Mutational analysis of a minibinder against an immunity protein 35 domain

A surface that mixes nonpolar side chains with exposed loop backbone poses a double problem: a binder has to cover the greasy patches while leaving the peptide groups with hydrogen-bond partners. The site considered here, on an immunity protein 35 domain-containing protein from Flavobacteriales, is such a surface, and the binder is a 66-residue miniprotein.

Target sequence: MLTDKEMLEIAERFIRRVVDKSIEPMLYDNIIKKPYGNIYSFNSKESILTGNFNKSLVGNAPFLVEKETGRVVGFGTSGSLEDYLEAYENGTFTSALDTYWYPDEDRFDYK

Starting binder sequence: SPPPDPEKLAKLLKAAEIMLEDIVKGQIQITFEKFVDRLKKDGFGFIDENPGYVEALKELFKKFQN

This is the structural model for those sequences.
């Protein structure tokens, strides 16, 4: 089982992995903690600190770092986070939008 | 100010939507300003001719955000 610190380190790696290297990303403070892992949200550092729309990211959906494995589960932007979490918790999370990222291998698994 | 040219706007929004769909499907994420710059490089330099083009792009971009 990963600690909060270990999950945060994975989350920090993930946002740098998926954002253009010329842009500094930043995690929001509003971490959702669940028994199965932590859910993070992010944007560019400049947009968070200044509110400048020109610096805002596209496709920056919330993501889960799984506590048992460290696997990252990308939720989509087309539905609500609440609906995605409900599906995940019920074991009905379909892979219609889903991106999985395996940090040890730096490997994406898309649908 | 005058409205943007409907024909140019339609072509712009079509190209923009395709680009945004590609970004969301696991491409490297970029900012709105970089997205606009890519469109200008792809032949849509007329974006600068009317503020209505940028405003329409903002509304489309928001549909692909959290």
């Amino acid at each position: 089982m990963l600690t909060d610190k270990e999950m945060l380190e994975i989350a920090e790696r993930f946002i740098r992995r998926v954002v253009d290297k010329s842009i500094e990303p930043m995690l929001y403070d509003n971490i959702i903690k669940k028994p199965y892992g932590n859910i993070y949200s992010f944007n560019s550092k400049e947009s968070i600190l200044t509110g400048n729309f020109n610096k805002s990211l596209v496709g920056n959906a919330p993501f889960l770092v799984e506590k048992e494995t460290g696997r990252v589960v990308g939720f989509g932007t087309s539905g609500s986070l609440e609906d995605y979490l409900e599906a995940y918790e019920n074991g009905t999370f379909t892979s219609a939008l889903d991106t999985y990222w395996y940090p040890d291998e730096d490997r994406f698994d898309y649908k | 100010s005058p409205p943007p040219d409907p024909e140019k706007l339609a072509k712009l929004l079509k190209a923009a939507e395709i680009m945004l769909e590609d970004i969301v499907k696991g491409q490297i994420q970029i900012t709105f300003e970089k997205f606009v710059d890519r469109l200008k490089k792809d032949g849509f330099g007329f974006i600068d001719e009317n503020p209505g083009y940028v405003e329409a792009l903002k509304e489309l971009f928001k549909k692909f955000q959290n």

At the outset, binder residues 28 to 33 run from a loop into helix 2 and form main-chain hydrogen bonds with target V18, D20, N54, S56 and V58. Binder helix 1 rests against target V58, and helix 4 lies along target F53 and the loop that follows it. All structures and effects described here are computed rather than measured, each outcome reflecting an assessment of a predicted interface. Every candidate carries one or two binder mutations and is compared with its parent, the best design so far, called the incumbent.

The first candidate combines Q29→S and F32→N. In the binder loop, Q29 touches target V18, V19, F42, G59 and N60, while F32 in helix 2 lies against target F53 and N54. Predicted affinity is lower. Serine keeps the main-chain hydrogen bonds but no longer reaches target F42 or N60, and asparagine puts a polar amide beside target F53. Lost nonpolar burial is a likely cause, though it cannot be assigned to either mutation.

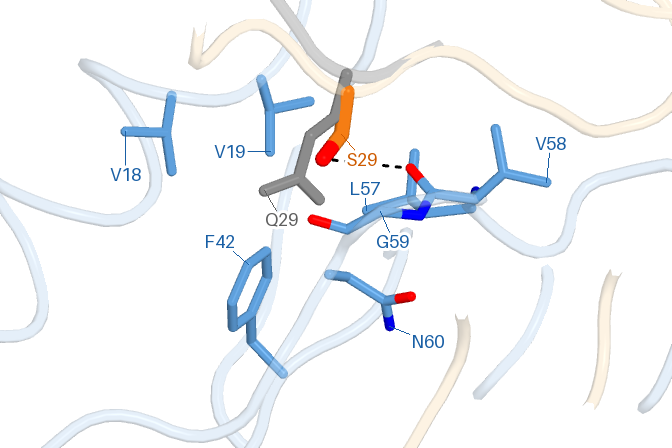
Binder Q29→S near target V18, V19, F42 and L57 to N60, with the old side chain gray, the new one orange and target residues blue. Here and below, any dashes link polar atoms that lie close in one sampled model; a bond that most other predictions lack is treated as absent in the text.

Q27→N shortens a loop side chain that only grazes target V18. Predicted affinity is essentially unchanged, and the starting design stays. The asparagine contacts target F108 and Y110 and hydrogen-bonds to the latter, but binder F32 loses its main-chain bond to target N54, which may offset the gain.

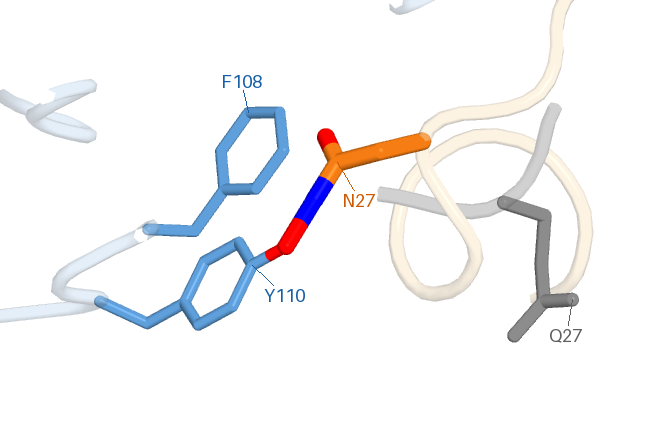
Q27→N with target F108 and Y110.

E33→A truncates a helix 2 glutamate that touches target N54 and forms a salt bridge with target K55. The candidate is a poorer predicted binder. It cannot be placed reliably on the target, so its contacts are unknown, but removal of the charge pair is a plausible cause.

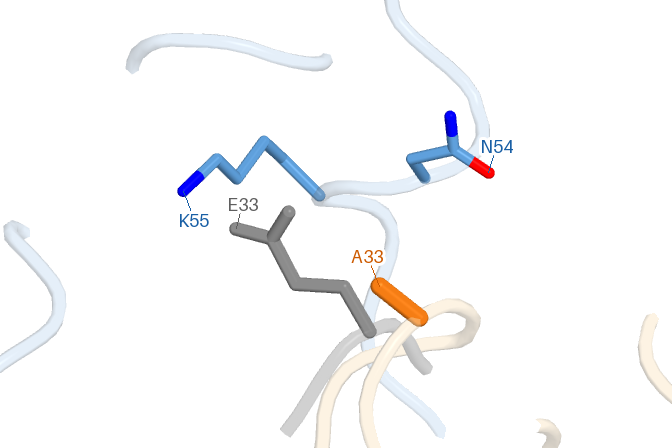
E33→A with target N54 and K55.

F61→R and N66→D are tried together. F61, in helix 4, sits against target F53, L57 and V58, and the terminal N66 against target P62. The pair makes little difference to predicted affinity and is not kept. Arginine retains contact with target F53 and V58 and hydrogen-bonds to S56 and the L57 backbone, while aspartate only brushes target N60 and P62. The new bonds may just repay the cost of taking a charge out of water.

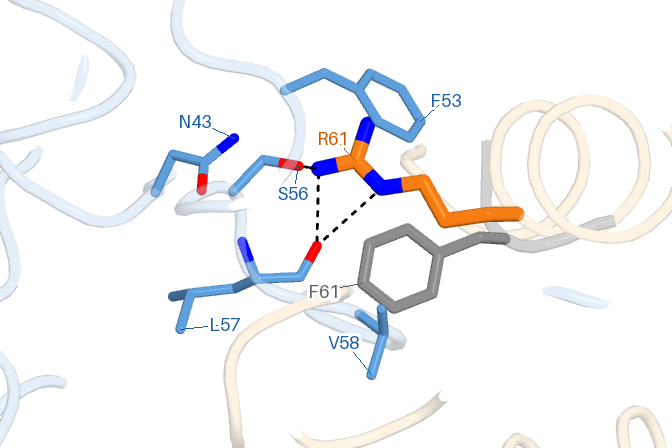
F61→R with target F53, S56, L57 and V58, the old binder overlaid on the new pose.

E33→I puts a branched hydrocarbon in place of the glutamate paired with target K55. This is predicted to destabilize the complex. Isoleucine holds on to target N54 but not K55, and binder Q29 loses its main-chain bond to target V18. Since neither a small nor a larger nonpolar residue substitutes for glutamate, the charge probably matters.

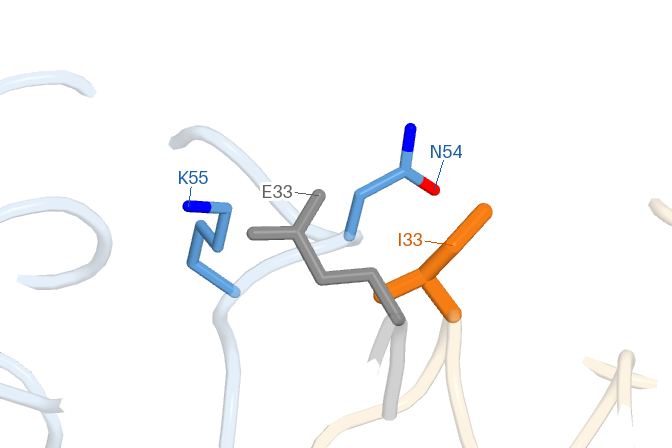
E33→I with target N54 and K55.

F61→I exchanges the ring lying against target F53, L57 and V58 for a smaller aliphatic group. Predicted affinity is much higher, and the candidate becomes the incumbent. Isoleucine still touches target F53 and V58, while binder V24 now reaches target G59 and binder Q65 hydrogen-bonds to target N60. Some contacts go, including hydrogen bonds to target S22 and N54. The compact side chain may let helices 1 and 4 settle more snugly around the target loop.

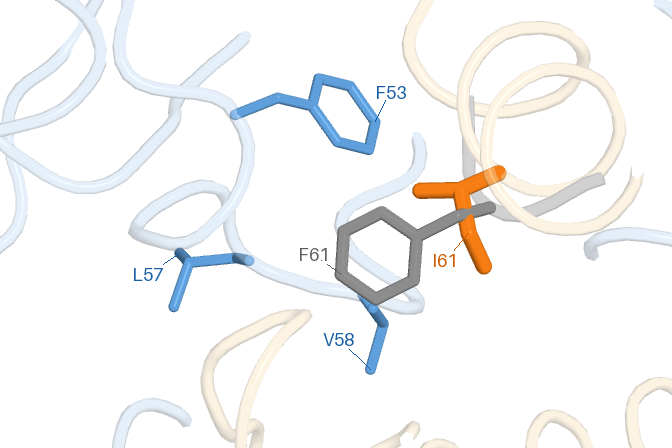
F61→I with target F53, L57 and V58, the old binder overlaid on the new pose.

F64→P replaces a helix 4 residue that leans on target T77. Binding is expected to be about as strong as before, so the incumbent stands. Proline makes no lasting target contact, and neighbouring Q65 loses its hydrogen bonds to target S56, L57 and N60, perhaps because proline disturbs the helix. Binder K34 gains a salt bridge to target D20 and a hydrogen bond to target S22, which may compensate.

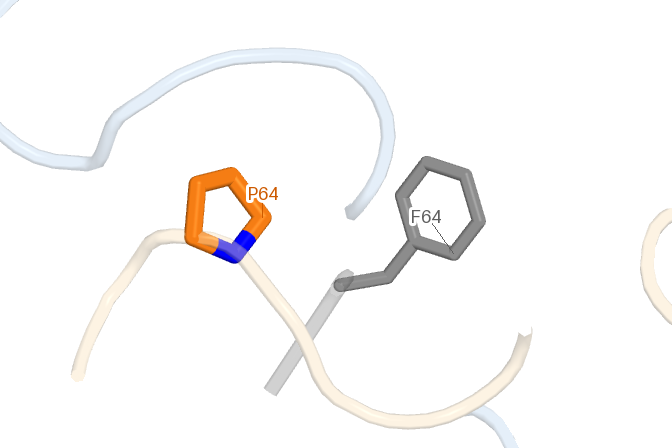
F64→P, the old binder overlaid on the new pose, with no target residue near enough to draw.

Q27→N returns, now with N66→Q. Both old residues are peripheral, Q27 skimming target V18 and N66 skimming target P62 and L81. The result is a better predicted binder, and both mutations are carried forward. N27 contacts target F108 and hydrogen-bonds to Y110, Q66 remains as loosely engaged as its predecessor, and binder Q29 regains target G59. The contacts point toward N27, but that mutation alone was neutral in the starting design, so the credit stays with the pair.

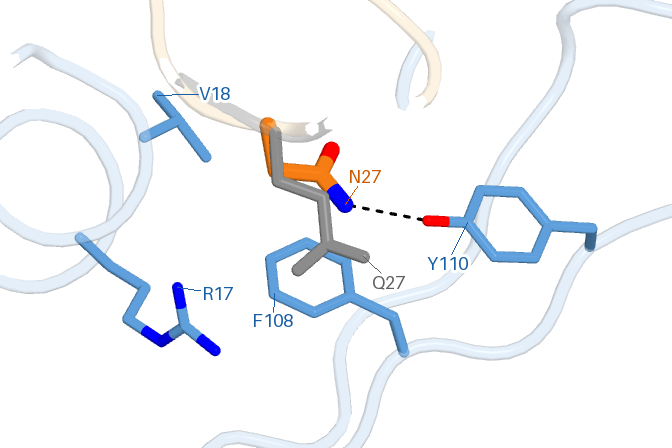
Q27→N with target R17, V18, F108 and Y110.

F32→L and I61→F alter two residues that both touch target F53 and V58, in effect moving a ring from helix 2 to helix 4. This candidate is expected to be a much weaker binder. No dependable bound arrangement emerges, so contacts cannot explain the loss, but the aromatic and aliphatic positions do not appear interchangeable.

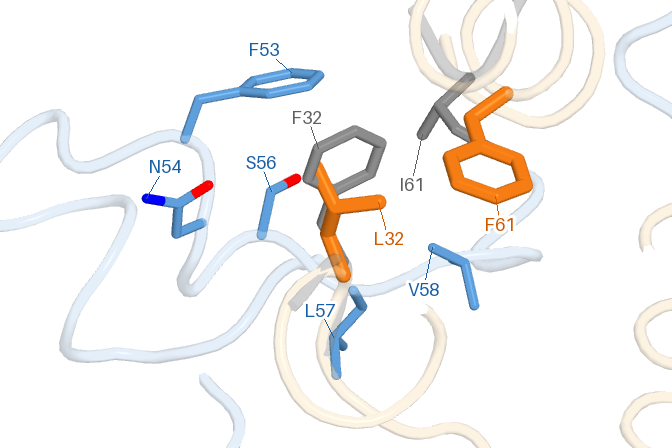
F32→L and I61→F with target F53, N54 and S56 to V58.

Q29→P changes the loop residue whose main chain pairs with target V18 and D20 and whose side chain reaches target F42. Predicted affinity is far lower. Proline still touches target V18, F42, G59 and N60, but the hydrogen bonds at this position vanish, and binder K25 and N27 let go of target Y110. Lacking an amide hydrogen and restricted in its backbone angles, proline probably cannot support the pairing that positions the loop.

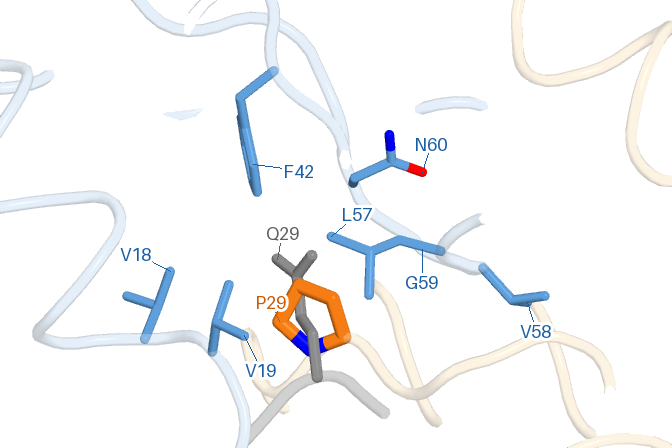
Q29→P with target V18, V19, F42 and L57 to N60.

Q29→L removes a side-chain amide that lies among target V18, V19 and F42 and hydrogen-bonds to the backbone of target G59 and N60. The mutation is predicted to stabilize the complex and joins the incumbent. Leucine gives up those side-chain bonds but keeps the same neighbours and the main-chain pairing, and binder I28 adds a backbone bond to target V18. This largely nonpolar pocket seems to gain more from buried hydrocarbon than from an amide that must shed water to enter.

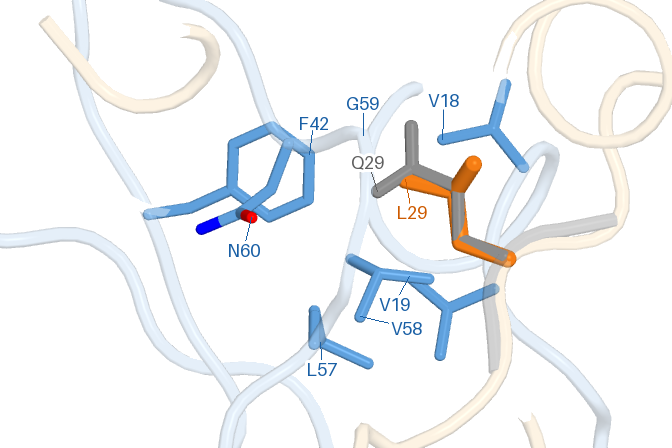
Q29→L with target V18, V19, F42 and L57 to N60.

I61→Q and F64→I both fall in helix 4, where I61 touches target F53 and V58 and F64 touches target T77. Together they give a poorer predicted binder. Q61 keeps those neighbours and hydrogen-bonds to the backbone of target G59, while I64 contacts target G59, A61 and T77. A polar group in a nonpolar setting may be the liability, although this candidate alone cannot separate the two mutations.

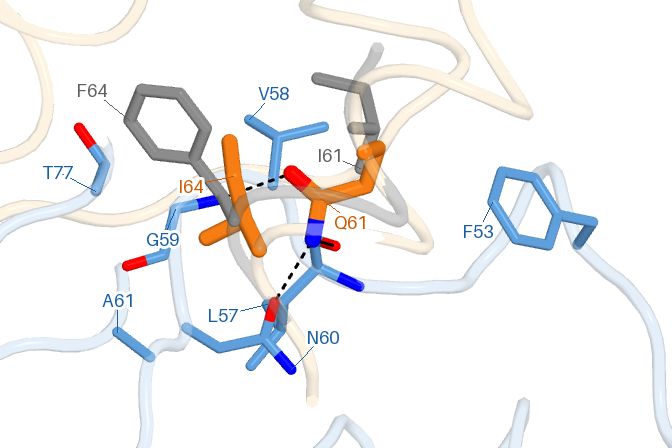
I61→Q and F64→I with target F53, V58, G59, A61 and T77.

F32→Q substitutes a flexible amide for the ring that meets target F53, N54 and V58. Predicted affinity is sharply lower. Glutamine keeps target N54 and the main-chain bond to S56 but loses F53 and V58, and binder I61 and K62 also part from target F53. The ring may therefore organize a cluster that includes helix 4.

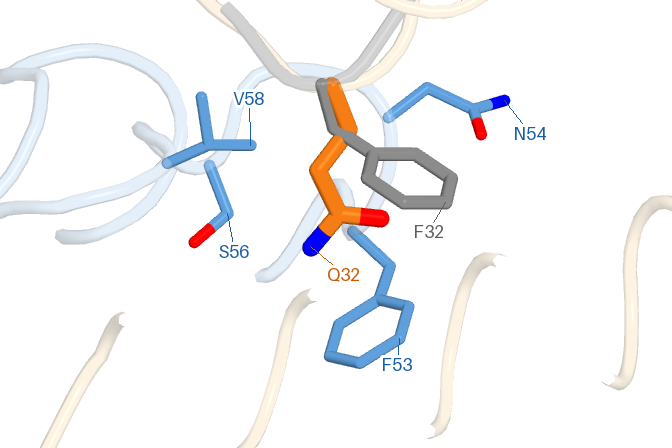
F32→Q with target F53, N54, S56 and V58.

F64→I is next made alone, replacing the ring beside target T77. The candidate is neither a clearly better nor a poorer predicted binder, and F64 stays. Isoleucine again adds target G59 and A61, to no evident benefit. This neutrality suggests that I61→Q caused the loss when the two were combined.

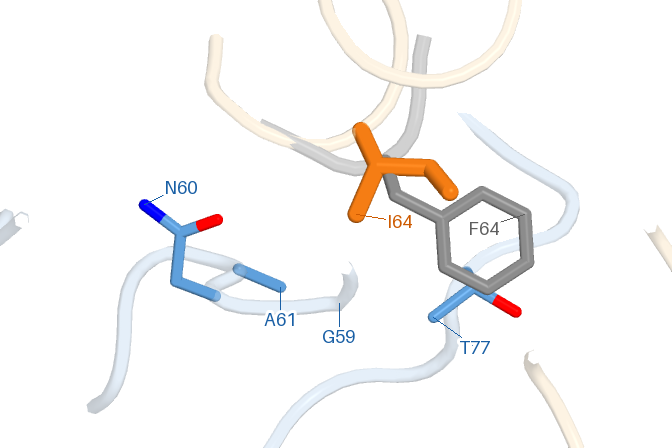
F64→I with target G59, N60, A61 and T77.

N27→Y is paired with Q66→N. In the incumbent, N27 touches target F108 and hydrogen-bonds to Y110, and Q66 now rests on target P62 and L81, bonding to the L81 backbone. The candidate is expected to be a weaker binder. Tyrosine contacts target V18, F108 and Y110 without the hydrogen bond, and the shorter N66 scarcely reaches target P62. Either lost bond could be responsible.

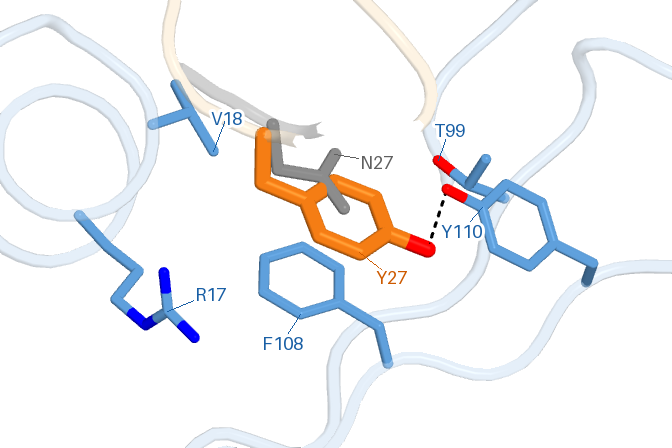
N27→Y with target R17, V18, T99, F108 and Y110.

L29→V shortens the side chain enclosed by target V18, V19, F42, G59 and N60. It is predicted to destabilize the complex severely. Valine preserves its own main-chain bonds and picks up target L57, but falls short of F42, and the bonds from binder I28 to target V18 and from binder K25 to target Y110 disappear. Nonpolar character apparently needs enough reach to fill the pocket, and branching next to the backbone may also strain the loop.

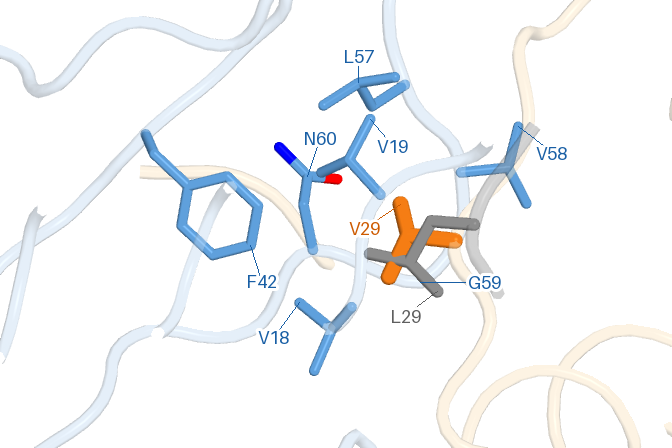
L29→V with target V18, V19, F42 and L57 to N60.

F32→K brings a charge to the position facing target F53, N54 and V58. It yields a far poorer predicted binder. Lysine retains those neighbours and even adds hydrogen bonds to target S56 and the L57 backbone, but binder I61 loses target F53 and binder F35 loses target V58. The added bonds probably cannot pay for a partly buried charge and a loosened nonpolar cluster.

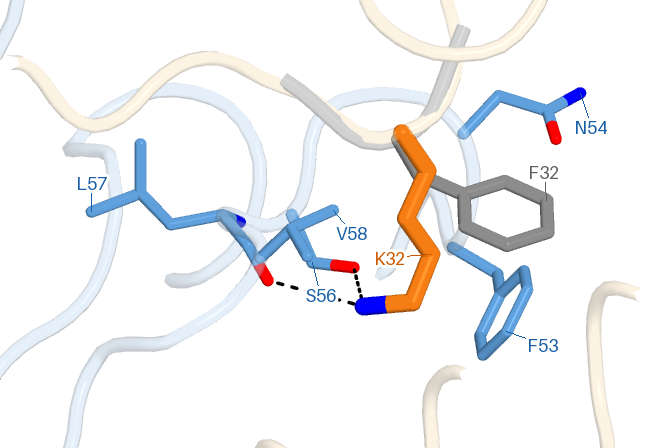
F32→K with target F53, N54 and S56 to V58.

F32→N, earlier part of a pair, now by itself replaces the ring against target F53, N54 and V58. Predicted affinity is much lower. Asparagine touches the same residues and bonds to the backbone of target F53, yet binder I61 and K62 both lose that residue. As with glutamine and lysine, a polar side chain seems unable to hold the cluster together.

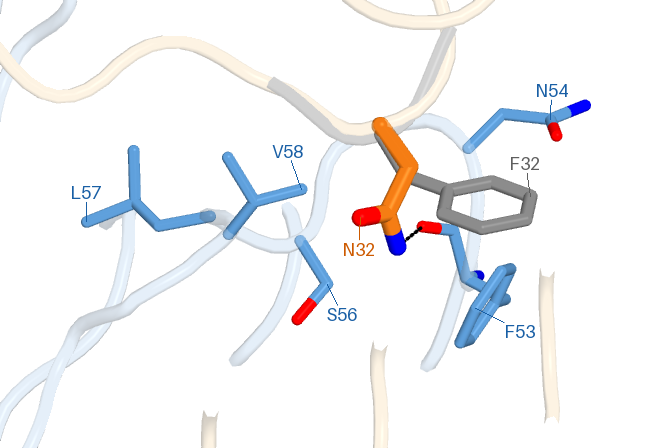
F32→N with target F53, N54 and S56 to V58.

I61→F restores the original ring where isoleucine contacts target F53 and V58. The reversion is expected to give a weaker binder. Phenylalanine now touches only target V58, and binder Q65 loses its hold on target N60. This fits the inference that a ring here is too bulky for helix 4 to seat well.

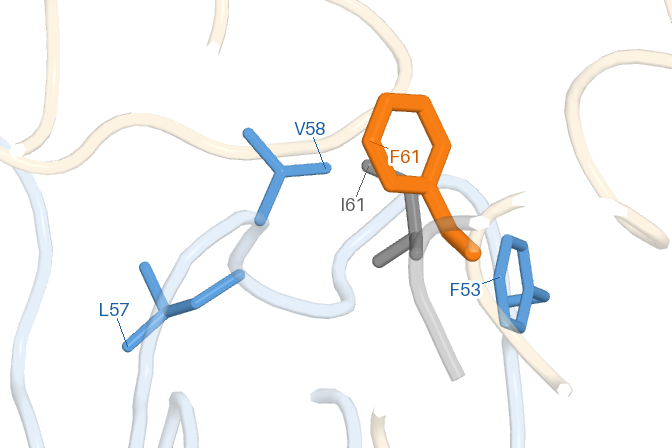
I61→F with target F53, L57 and V58.

The best design overall carries Q27→N, Q29→L, F61→I and N66→Q. Its predicted affinity is much higher than that of the starting design, and its interface is modelled with confidence.

Final binder sequence: SPPPDPEKLAKLLKAAEIMLEDIVKGNILITFEKFVDRLKKDGFGFIDENPGYVEALKELIKKFQQ

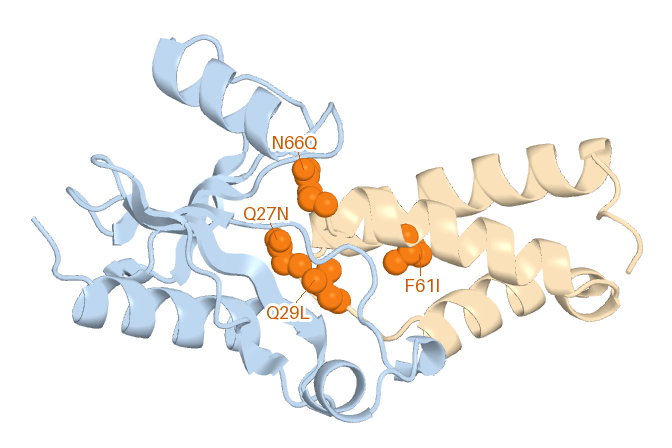
The final complex, with the target pale blue, the binder pale orange and the side chains that differ from the start as orange spheres.

The predictions favor a binder whose residues 28 to 33 pair their main chain with target V18, D20, N54, S56 and V58, supported by three well-fitted nonpolar side chains. Binder position 29 does best with leucine, long enough to reach target F42. Position 32 does best with phenylalanine and position 61 with the more compact isoleucine, the two sharing target F53 and V58. Around this core, the predictions favor glutamate at binder position 33, opposite target K55, and the combination of binder N27 near target Y110 with binder Q66 near target L81, whose separate contributions are unresolved. Position 64 tolerates the replacements tried.

The predictions disfavor proline or valine at binder position 29, polar or charged residues at 32, nonpolar residues at 33, and phenylalanine or probably glutamine at 61. Within the core, extra side-chain hydrogen bonds are not predicted to make up for a nonpolar side chain of suitable size and shape.